# Side-chain replacements in a nanobody against a nucleotidyl transferase domain protein

The target was a polymerase nucleotidyl transferase domain-containing protein from the Bacteroidota/Chlorobiota group.

Target sequence: MSTKDEILSQLQQVKPVLVSEYGLKRIGLFGSFARNEQNNESDIDIIIEIAEPNFSSFAGTLILLEKVLGKKVDLVRKHSKMRKSLVDRIEKEVIYV

Starting nanobody, numbered sequentially along its chain: QVQLQESGGGLVQPGGSLRLSCAASGLTSSIRNMGWFRQAPGKEREFVAMIITRDGSTDYADSVKGRFTISRDNGKNTVYLQMDSLKPEDTAVYYCAAGPVIDYGDPDEGSYFSWGQGTQVTVSS

Here is the predicted structure of the unmutated complex.
């Protein structure tokens, strides 16, 4: 079972590729893995910000993350129109790399 | 890429029902979110409903809660919008949308990157 620290290390290693290939600006871990409350069935919750958002950048990011992490990823996009309650919840626990 | 095709629009009397369909093709394994938006004459396009493909979670605009139901076809990349108790205010072009990210609430254009051509729904006596 992947740990928070293993996930964060993998994110840090893949970040340069995501930046160069897909225009990634920020990437963070939240949810059960960030809280160390995950089990073997847990999906990995990732929040991202991309400079020029488009389908290929988000799809490419999702595919690469699932390949690198070996687990299902729930990818959330950070943007200015996110609901405040969601932003507040994520910001309480998110770990950016 | 993902291609979307809407169908099922038409003319219906107030209080009537209509069911919209949206079929997705292409790179469908990357879809995490599908939804419906609508645009009435002279108004901005607005969110109607969404469904998360992994767990079937749904969300609705307040104006359609209790009257509209979004659903998915098992094993296929088709979503439906069942519209009941239709009102003249529901008259609009309805667009299907899909994206590879989960977006909550009132998502903007950047969260949905594939759009259908739209299907007209007219509620009039």
């Amino acid at each position: 079972m992947s740990t928070k620290d293993e996930i964060l290390s993998q994110l840090q290693q893949v970040k340069p590729v995501l930046v160069s290939e897909y225009g990634l600006k920020r990437i963070g871990l939240f949810g059960s893995f960030a809280r160390n409350e995950q089990n073997n069935e847990s999906d990995i919750d990732i929040i991202i910000e991309i400079a020029e958002p488009n389908f290929s950048s988000f799809a490419g990011t999702l595919i690469l993350l699932e390949k690198v992490l070996g687990k299902k990823v729930d990818l959330v996009r950070k943007h200015s129109k996110m609901r405040k309650s969601l932003v507040d919840r994520i910001e309480k626990e998110v770990i950016y790399v | 890429q993902v291609q979307l095709q809407e169908s099922g629009g038409g003319l219906v009397q107030p209080g009537g029902s209509l069911r919209l369909s949206c079929a997705a093709s292409g790179l469908t394994s990357s879809i995490r979110n599908m939804g419906w938006f609508r645009q009435a004459p002279g108004k901005e396009r607005e969110f109607v409903a969404m469904i998360i493909t992994r767990d079937g979670s749904t969300d609705y605009a307040d104006s359609v809660k209790g009257r509209f139901t979004i659903s998915r076809d098992n094993g296929k990349n088709t979503v439906y919008l069942q519209m009941d108790s239709l009102k003249p205010e529901d008259t609009a072009v309805y667009y299907c949308a899909a994206g590879p990210v989960i977006d909550y609430g009132d998502p903007d254009e950047g969260s949905y990157f594939s759009w259908g051509q739209g299907t007209q729904v007219t509620v009039s006596s």

Every structure and binding outcome here was a prediction, with no experimental measurement behind it.

## 1. p.Asp108Tyr

Applied to CDR3 of the starting nanobody, p.Asp108Tyr yielded a predicted binder equivalent to its parent. An acid became an aromatic ring, but neither version docked reliably, so no contacts could be compared. The starting design remained the reference, the best so far and the parent of the next mutant.

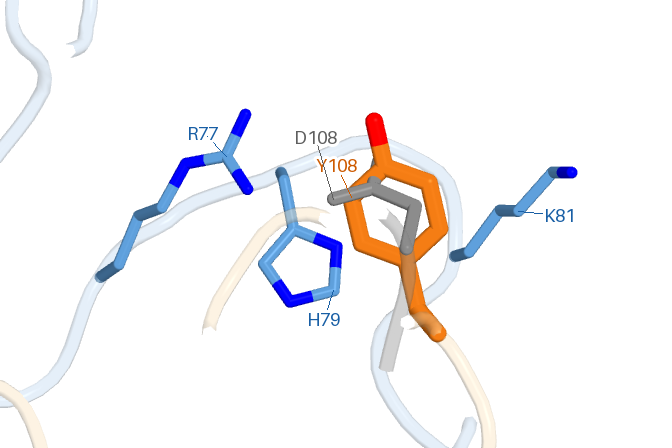
Binder p.Asp108Tyr with target Arg77, His79 and Lys81, showing the old side chain in gray, the new in orange and target residues in blue. Throughout, dashed lines are the polar contacts of just the one model drawn; the text follows the consensus of the predictions, so the two can differ.

## 2. p.Gly99Tyr and p.Asp103Val

Modeling suggested that p.Gly99Tyr with p.Asp103Val, versus the reference, did not change binding. CDR3 gained bulk and hydrophobic surface and shed a negative charge, yet its position on the target stayed uncertain. Neither replacement was kept.

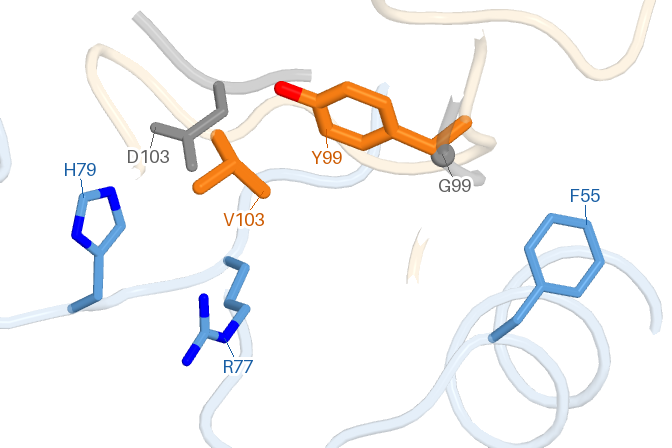
Binder p.Gly99Tyr and p.Asp103Val with target Phe55, Arg77 and His79.

## 3. p.Arg32Met and p.Arg54Trp

Predicted binding with p.Arg32Met in CDR1 and p.Arg54Trp in CDR2 worsened. Both exchanged a positive charge for a hydrophobic side chain. Lost charge pairing was a possible cause, but no dependable structure supported it, and the mutant was dropped.

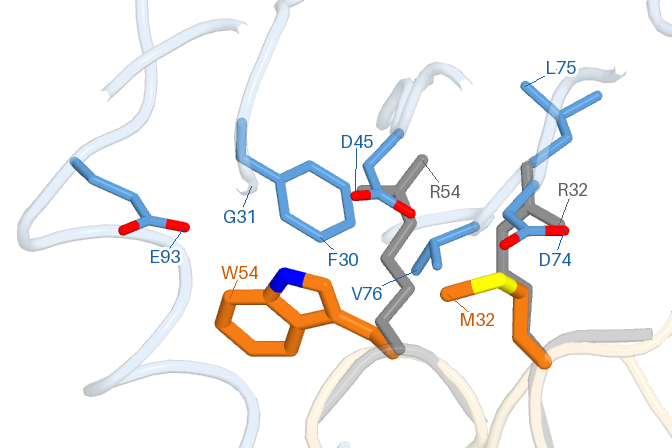
Binder p.Arg32Met and p.Arg54Trp, the old binder overlaid on the new pose, with target residues including Asp45, Asp74, Leu75 and Val76.

## 4. p.Leu27Phe

Applied to CDR1, p.Leu27Phe yielded a binder predicted to match the reference. The side chain stayed hydrophobic while becoming larger and aromatic, and the binding geometry remained unresolved. Leucine was retained.

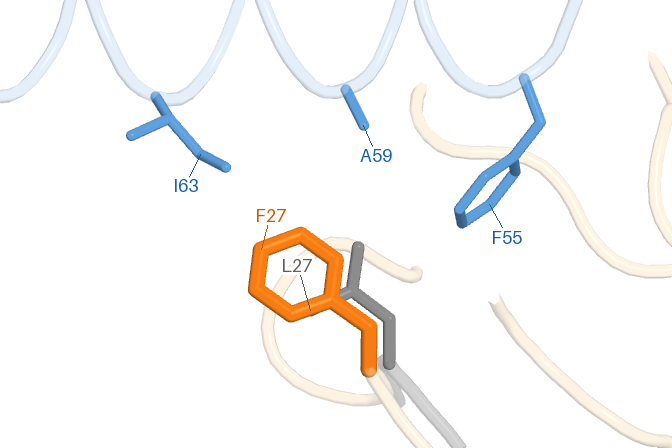
Binder p.Leu27Phe with target Phe55, Ala59 and Ile63.

## 5. p.Arg54Lys and p.Ile102Asp

Modeling suggested that p.Arg54Lys with p.Ile102Asp loosened binding. The CDR2 replacement preserved a positive charge, whereas the CDR3 replacement turned a hydrophobic residue acidic. The latter was chemically more drastic, but their effects could not be separated and no trustworthy contacts emerged. Both were discarded.

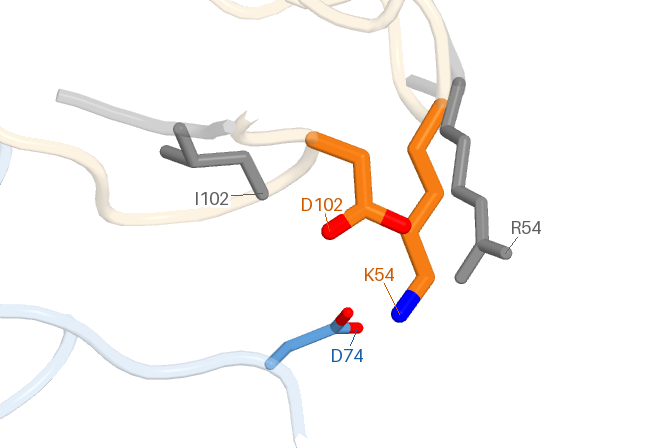
Binder p.Arg54Lys and p.Ile102Asp, the old binder overlaid on the new pose, with target Asp74.

## 6. p.Arg32Gly

Computed binding with p.Arg32Gly worsened, so the CDR1 arginine stayed. Made alone, this replacement showed that the position mattered. With docking still uncertain, the cause could have been the lost charge, the lost bulk or glycine's greater backbone freedom.

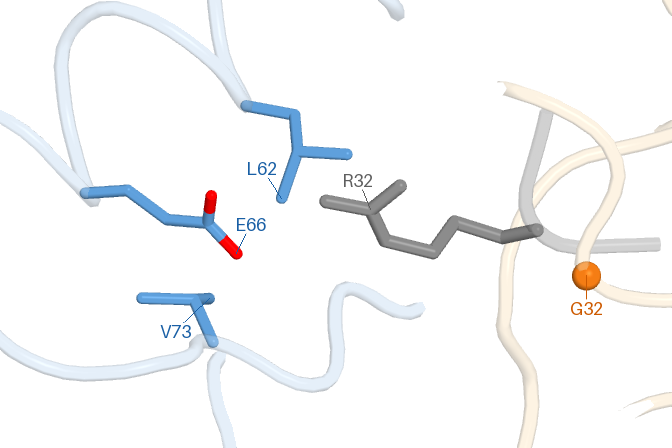
Binder p.Arg32Gly with target Leu62, Glu66 and Val73.

## 7. p.Asp103Gly and p.Ser111Ile

Together, p.Asp103Gly and p.Ser111Ile yielded a binder predicted to be looser. In CDR3, an acid gave way to flexible glycine and a small hydroxyl side chain to a branched hydrocarbon. No reliable contacts explained the decline, and the reference stood.

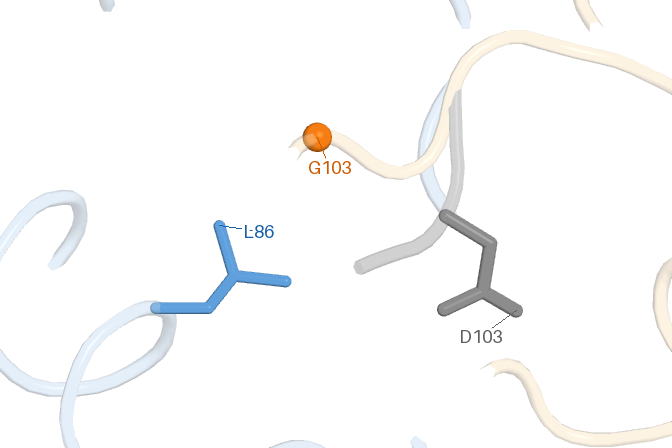
Binder p.Asp103Gly, the old binder overlaid on the new pose, with target Leu86.

## 8. p.Gly99Ala and p.Val101Thr

The modeled complex suggested that p.Gly99Ala with p.Val101Thr greatly tightened binding. The nanobody now took up a well-defined position. In CDR3, Ala99 only grazed target Phe55, while Thr101 rested against the target's helical Phe58 and strand residue Leu75.

Alanine restricts the backbone more than glycine and may have steadied the loop. Threonine kept valine's branched shape while adding a hydroxyl capable of hydrogen bonding. Neither was tested alone, so the credit belonged to the pair, and this mutant became the reference.

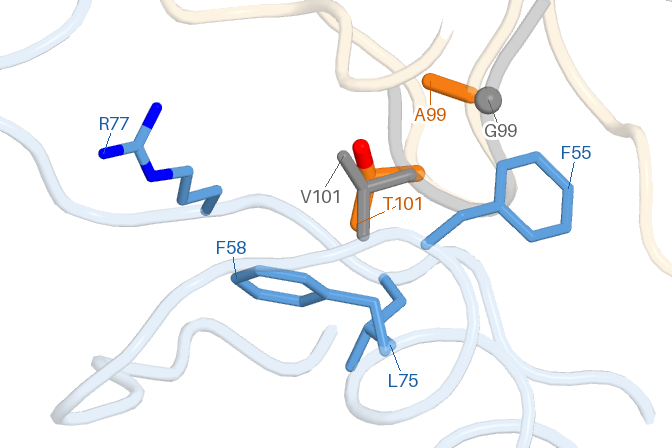
Binder p.Gly99Ala and p.Val101Thr with target Phe55, Phe58, Leu75 and Arg77.

## 9. p.Ser30Phe and p.Gly110Asp

Predicted binding with p.Ser30Phe and p.Gly110Asp worsened. In CDR1, Ser30 had touched target Phe55, and phenylalanine extended that contact to Ala59 and Ile63. In CDR3, Asp110 kept glycine's backbone hydrogen bond to target Arg77 and added packing and a salt bridge with Lys81.

Elsewhere, however, binder Arg32 lost its salt bridge to target Glu66, and binder Pro100 left target Ala59. The bulky ring may have displaced its neighbors from the helix, although the pairing left this unproven. Neither replacement was kept.

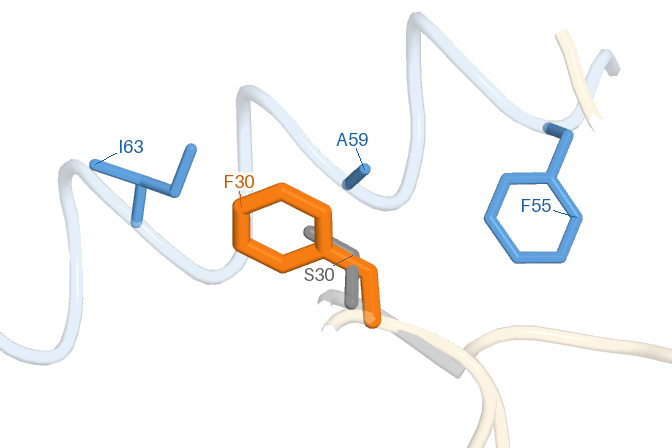
Binder p.Ser30Phe with target Phe55, Ala59 and Ile63.

## 10. p.Pro100Ala

Applied to the reference, p.Pro100Ala yielded a far looser predicted binder. This CDR3 proline had nestled against target Phe55, Phe58 and Ala59, and with alanine the nanobody could no longer be placed reliably. Proline's ring probably supplied both a hydrophobic fit to the helix and a constraint on the loop. It was retained.

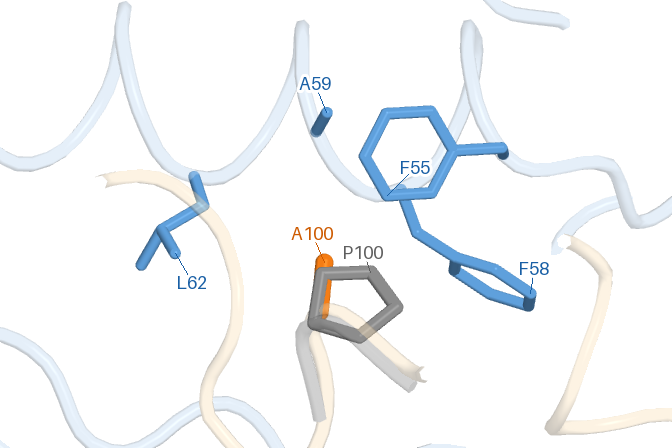
Binder p.Pro100Ala with target Phe55, Phe58, Ala59 and Leu62.

## 11. p.Asp108Glu and p.Gly110Ala

The modeled complex suggested that p.Asp108Glu with p.Gly110Ala, both in CDR3, left binding about the same. Binder Asp108 had lain against target Lys81, which the longer glutamate merely brushed. Binder Ala110 preserved the backbone hydrogen bond to target Arg77, but its methyl added no contact. The reference was unchanged.

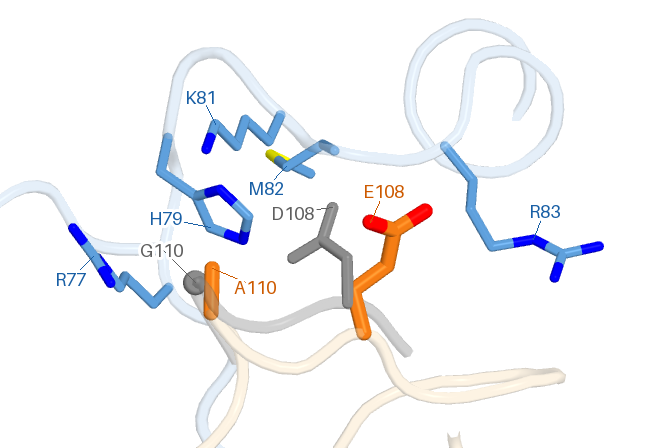
Binder p.Asp108Glu and p.Gly110Ala with target Arg77, His79, Lys81, Met82 and Arg83.

## 12. p.Gly110Glu

Computed binding with p.Gly110Glu improved. Glycine had offered only a backbone hydrogen bond to target Arg77. Glutamate kept it and lay along a target loop, hydrogen bonding to His79 and forming a salt bridge with Lys81 while packing against both.

A long acidic side chain apparently suited this basic stretch enough to outweigh a lost contact between binder Leu27 and target Phe55. Aspartate had also bridged to that lysine without reaching the histidine, but its companion replacement prevented a clean comparison. The glutamate mutant became the reference.

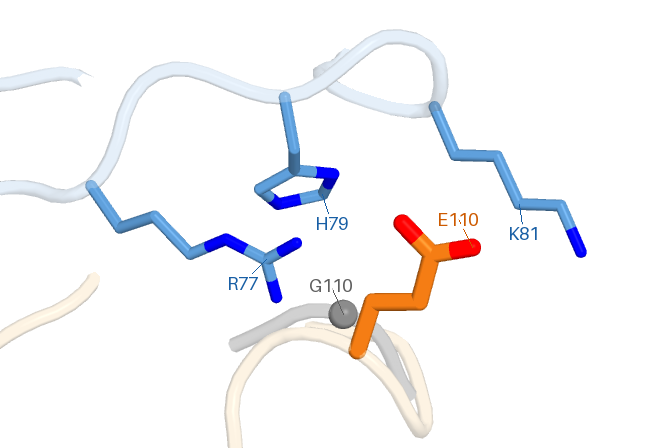
Binder p.Gly110Glu with target Arg77, His79 and Lys81.

## 13. p.Pro100Ala

Applied to the reference now carrying Glu110, p.Pro100Ala yielded a binder predicted to be far looser. Removing the ring that sat against target Phe55, Phe58 and Ala59 again left no dependable docking. The added loop contacts evidently could not compensate, and proline stayed.

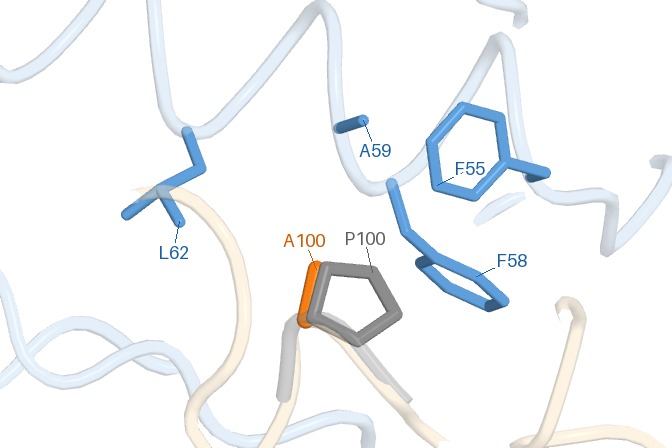
Binder p.Pro100Ala with target Phe55, Phe58, Ala59 and Leu62.

## 14. p.Phe113Asp

The modeled complex suggested that p.Phe113Asp, versus the reference, tightened binding. The CDR3 phenylalanine had contacted target Pro53, Asn54, Phe55, Phe58 and Arg77. Aspartate gave up Pro53, still touched Asn54, Phe55 and Phe58, and met Arg77 through a salt bridge.

Target Arg77 also gained a hydrogen bond from binder Thr101 and a backbone hydrogen bond with binder Ser111. Binder Asp108 took over from Glu110 in packing against target Lys81, and binder Tyr104 lost a backbone hydrogen bond to target Arg83. Giving Arg77 a countercharge plausibly organized the polar network around it. This mutant became the reference.

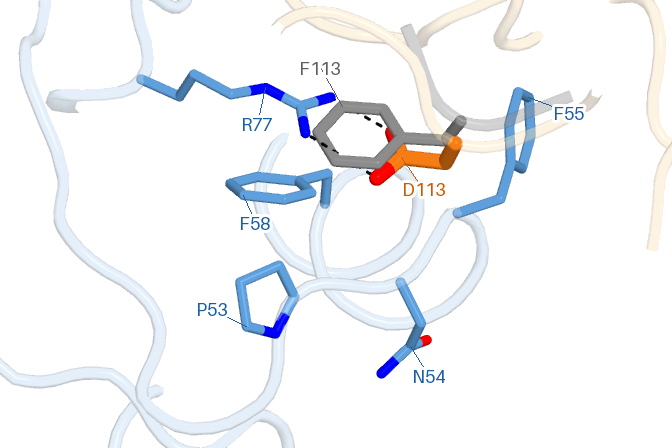
Binder p.Phe113Asp with target Pro53, Asn54, Phe55, Phe58 and Arg77.

## 15. p.Asp113Ala

Predicted binding with p.Asp113Ala worsened sharply, and the complex lost its defined arrangement. Aspartate had paired with target Arg77 and touched Asn54, Phe55 and Phe58. Since uncharged phenylalanine had supported docking, lost charge alone seemed an insufficient explanation: alanine probably supplied neither the ring's packing nor the acid's salt bridge. Aspartate was kept.

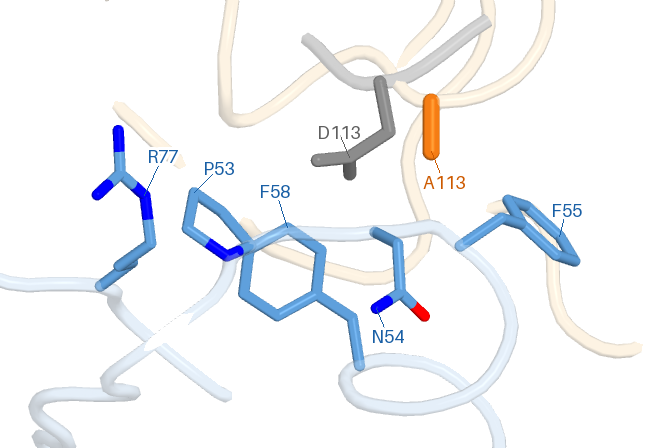
Binder p.Asp113Ala with target Pro53, Asn54, Phe55, Phe58 and Arg77.

## 16. p.Ile102Asn and p.Ser111Leu

Applied to CDR3, p.Ile102Asn and p.Ser111Leu yielded a looser predicted binder. Binder Asn102 preserved the main-chain pairing with target Leu75 but replaced isoleucine's packing against Asp74 with a hydrogen bond. Binder Leu111 kept the backbone bond to target Arg77, trading serine's hydrogen bond to His79 for packing against both residues.

Binder Tyr104 shifted from target Asp45 to Asp74, and binder Asp106 gained a salt bridge with target Arg83. Meanwhile, binder Glu110 lost its backbone bond to target Arg77 and its packing against His79. That disruption may have outweighed the gains, though neither replacement could be blamed alone. Both were dropped.

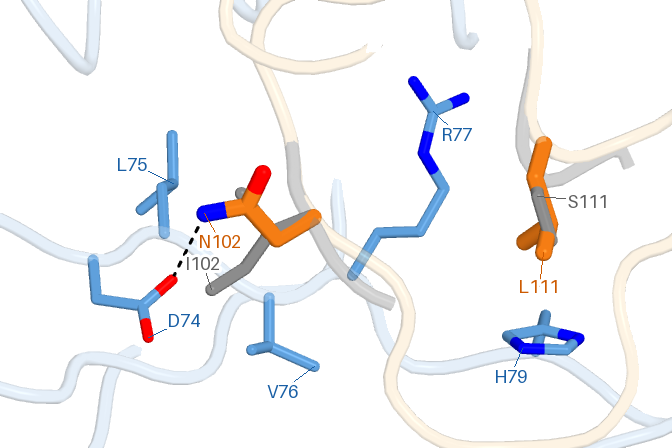
Binder p.Ile102Asn and p.Ser111Leu with target Asp74, Leu75, Val76, Arg77 and His79.

## 17. p.Asp108His and p.Ser114Phe

The modeled complex suggested that p.Asp108His with p.Ser114Phe, both in CDR3, loosened binding. Histidine lay against target Lys81 as aspartate had, and binder Glu110 regained packing there. Phenylalanine settled onto target Phe55, which serine had scarcely reached, but binder Asp113 lost contact with target Phe58. Either removing an acid beside the lysine or crowding Asp113 could have been responsible. The reference stood.

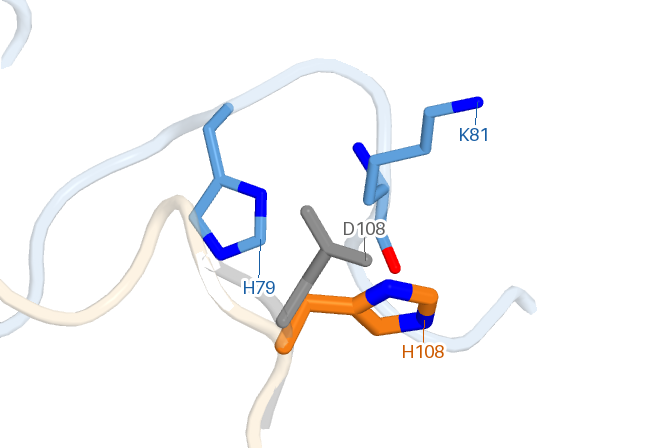
Binder p.Asp108His with target His79 and Lys81.

## 18. p.Arg54Asp

Computed binding with p.Arg54Asp held. The CDR2 arginine had formed salt bridges with target Asp43, Glu66 and Asp74 while resting against Lys72. Aspartate kept that packing and formed a salt bridge with the lysine, but sat near the like-charged target Asp74. Binder Arg32 also came close to target Lys72, another pairing of like charges.

These contacts did not readily explain why charge reversal cost so little, although exposed salt bridges often contribute only modestly in water. Arginine was retained.

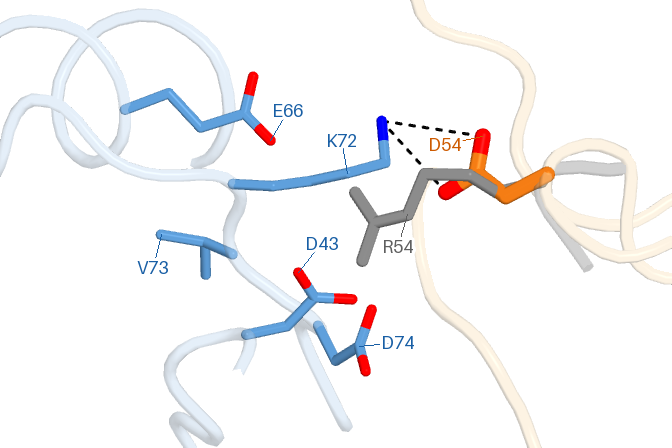
Binder p.Arg54Asp with target Asp43, Glu66, Lys72, Val73 and Asp74.

## The resulting design and the target's preferences

The best design overall was mutant 14, carrying p.Gly99Ala, p.Val101Thr, p.Gly110Glu and p.Phe113Asp, all in CDR3. It was predicted to bind far better than the starting nanobody, through a confidently modeled interface.

Final sequence: QVQLQESGGGLVQPGGSLRLSCAASGLTSSIRNMGWFRQAPGKEREFVAMIITRDGSTDYADSVKGRFTISRDNGKNTVYLQMDSLKPEDTAVYYCAAAPTIDYGDPDEESYDSWGQGTQVTVSS

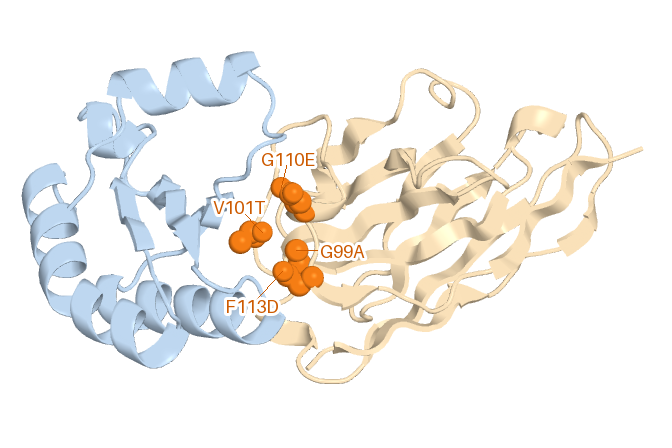
The whole final complex, with the target pale blue, the binder pale orange and side chains that differ from the start as orange spheres.

The predictions favored a compact CDR3 segment against the target helix bearing Phe55, Phe58 and Ala59. Binder Pro100 was central, flanked by the jointly introduced Ala99 and Thr101. Next along the loop, hydrophobic Ile102 paired its backbone with target Leu75, and aromatic Tyr104 covered target Val76 and Leu86 while hydrogen bonding to Asp45, though this tyrosine was never varied.

Facing target Arg77, His79 and Lys81, the predictions favored acidic and polar binder residues, most clearly a long glutamate at 110 and aspartate at 113, with Ser111 hydrogen bonding between them. In CDR1 they favored keeping Arg32, which paired with target Glu66. Binder position 54 accepted either charge, and position 108 tolerated some variation.

The clearest things to avoid were alanine at binder position 100 or 113 and glycine at 32. Larger hydrophobic residues at 30, 111 and 114 also appeared only in mutants with weaker predicted binding, although each came with a second replacement. Across those pairs, the predictions did not favor added packing that came at the expense of established contacts.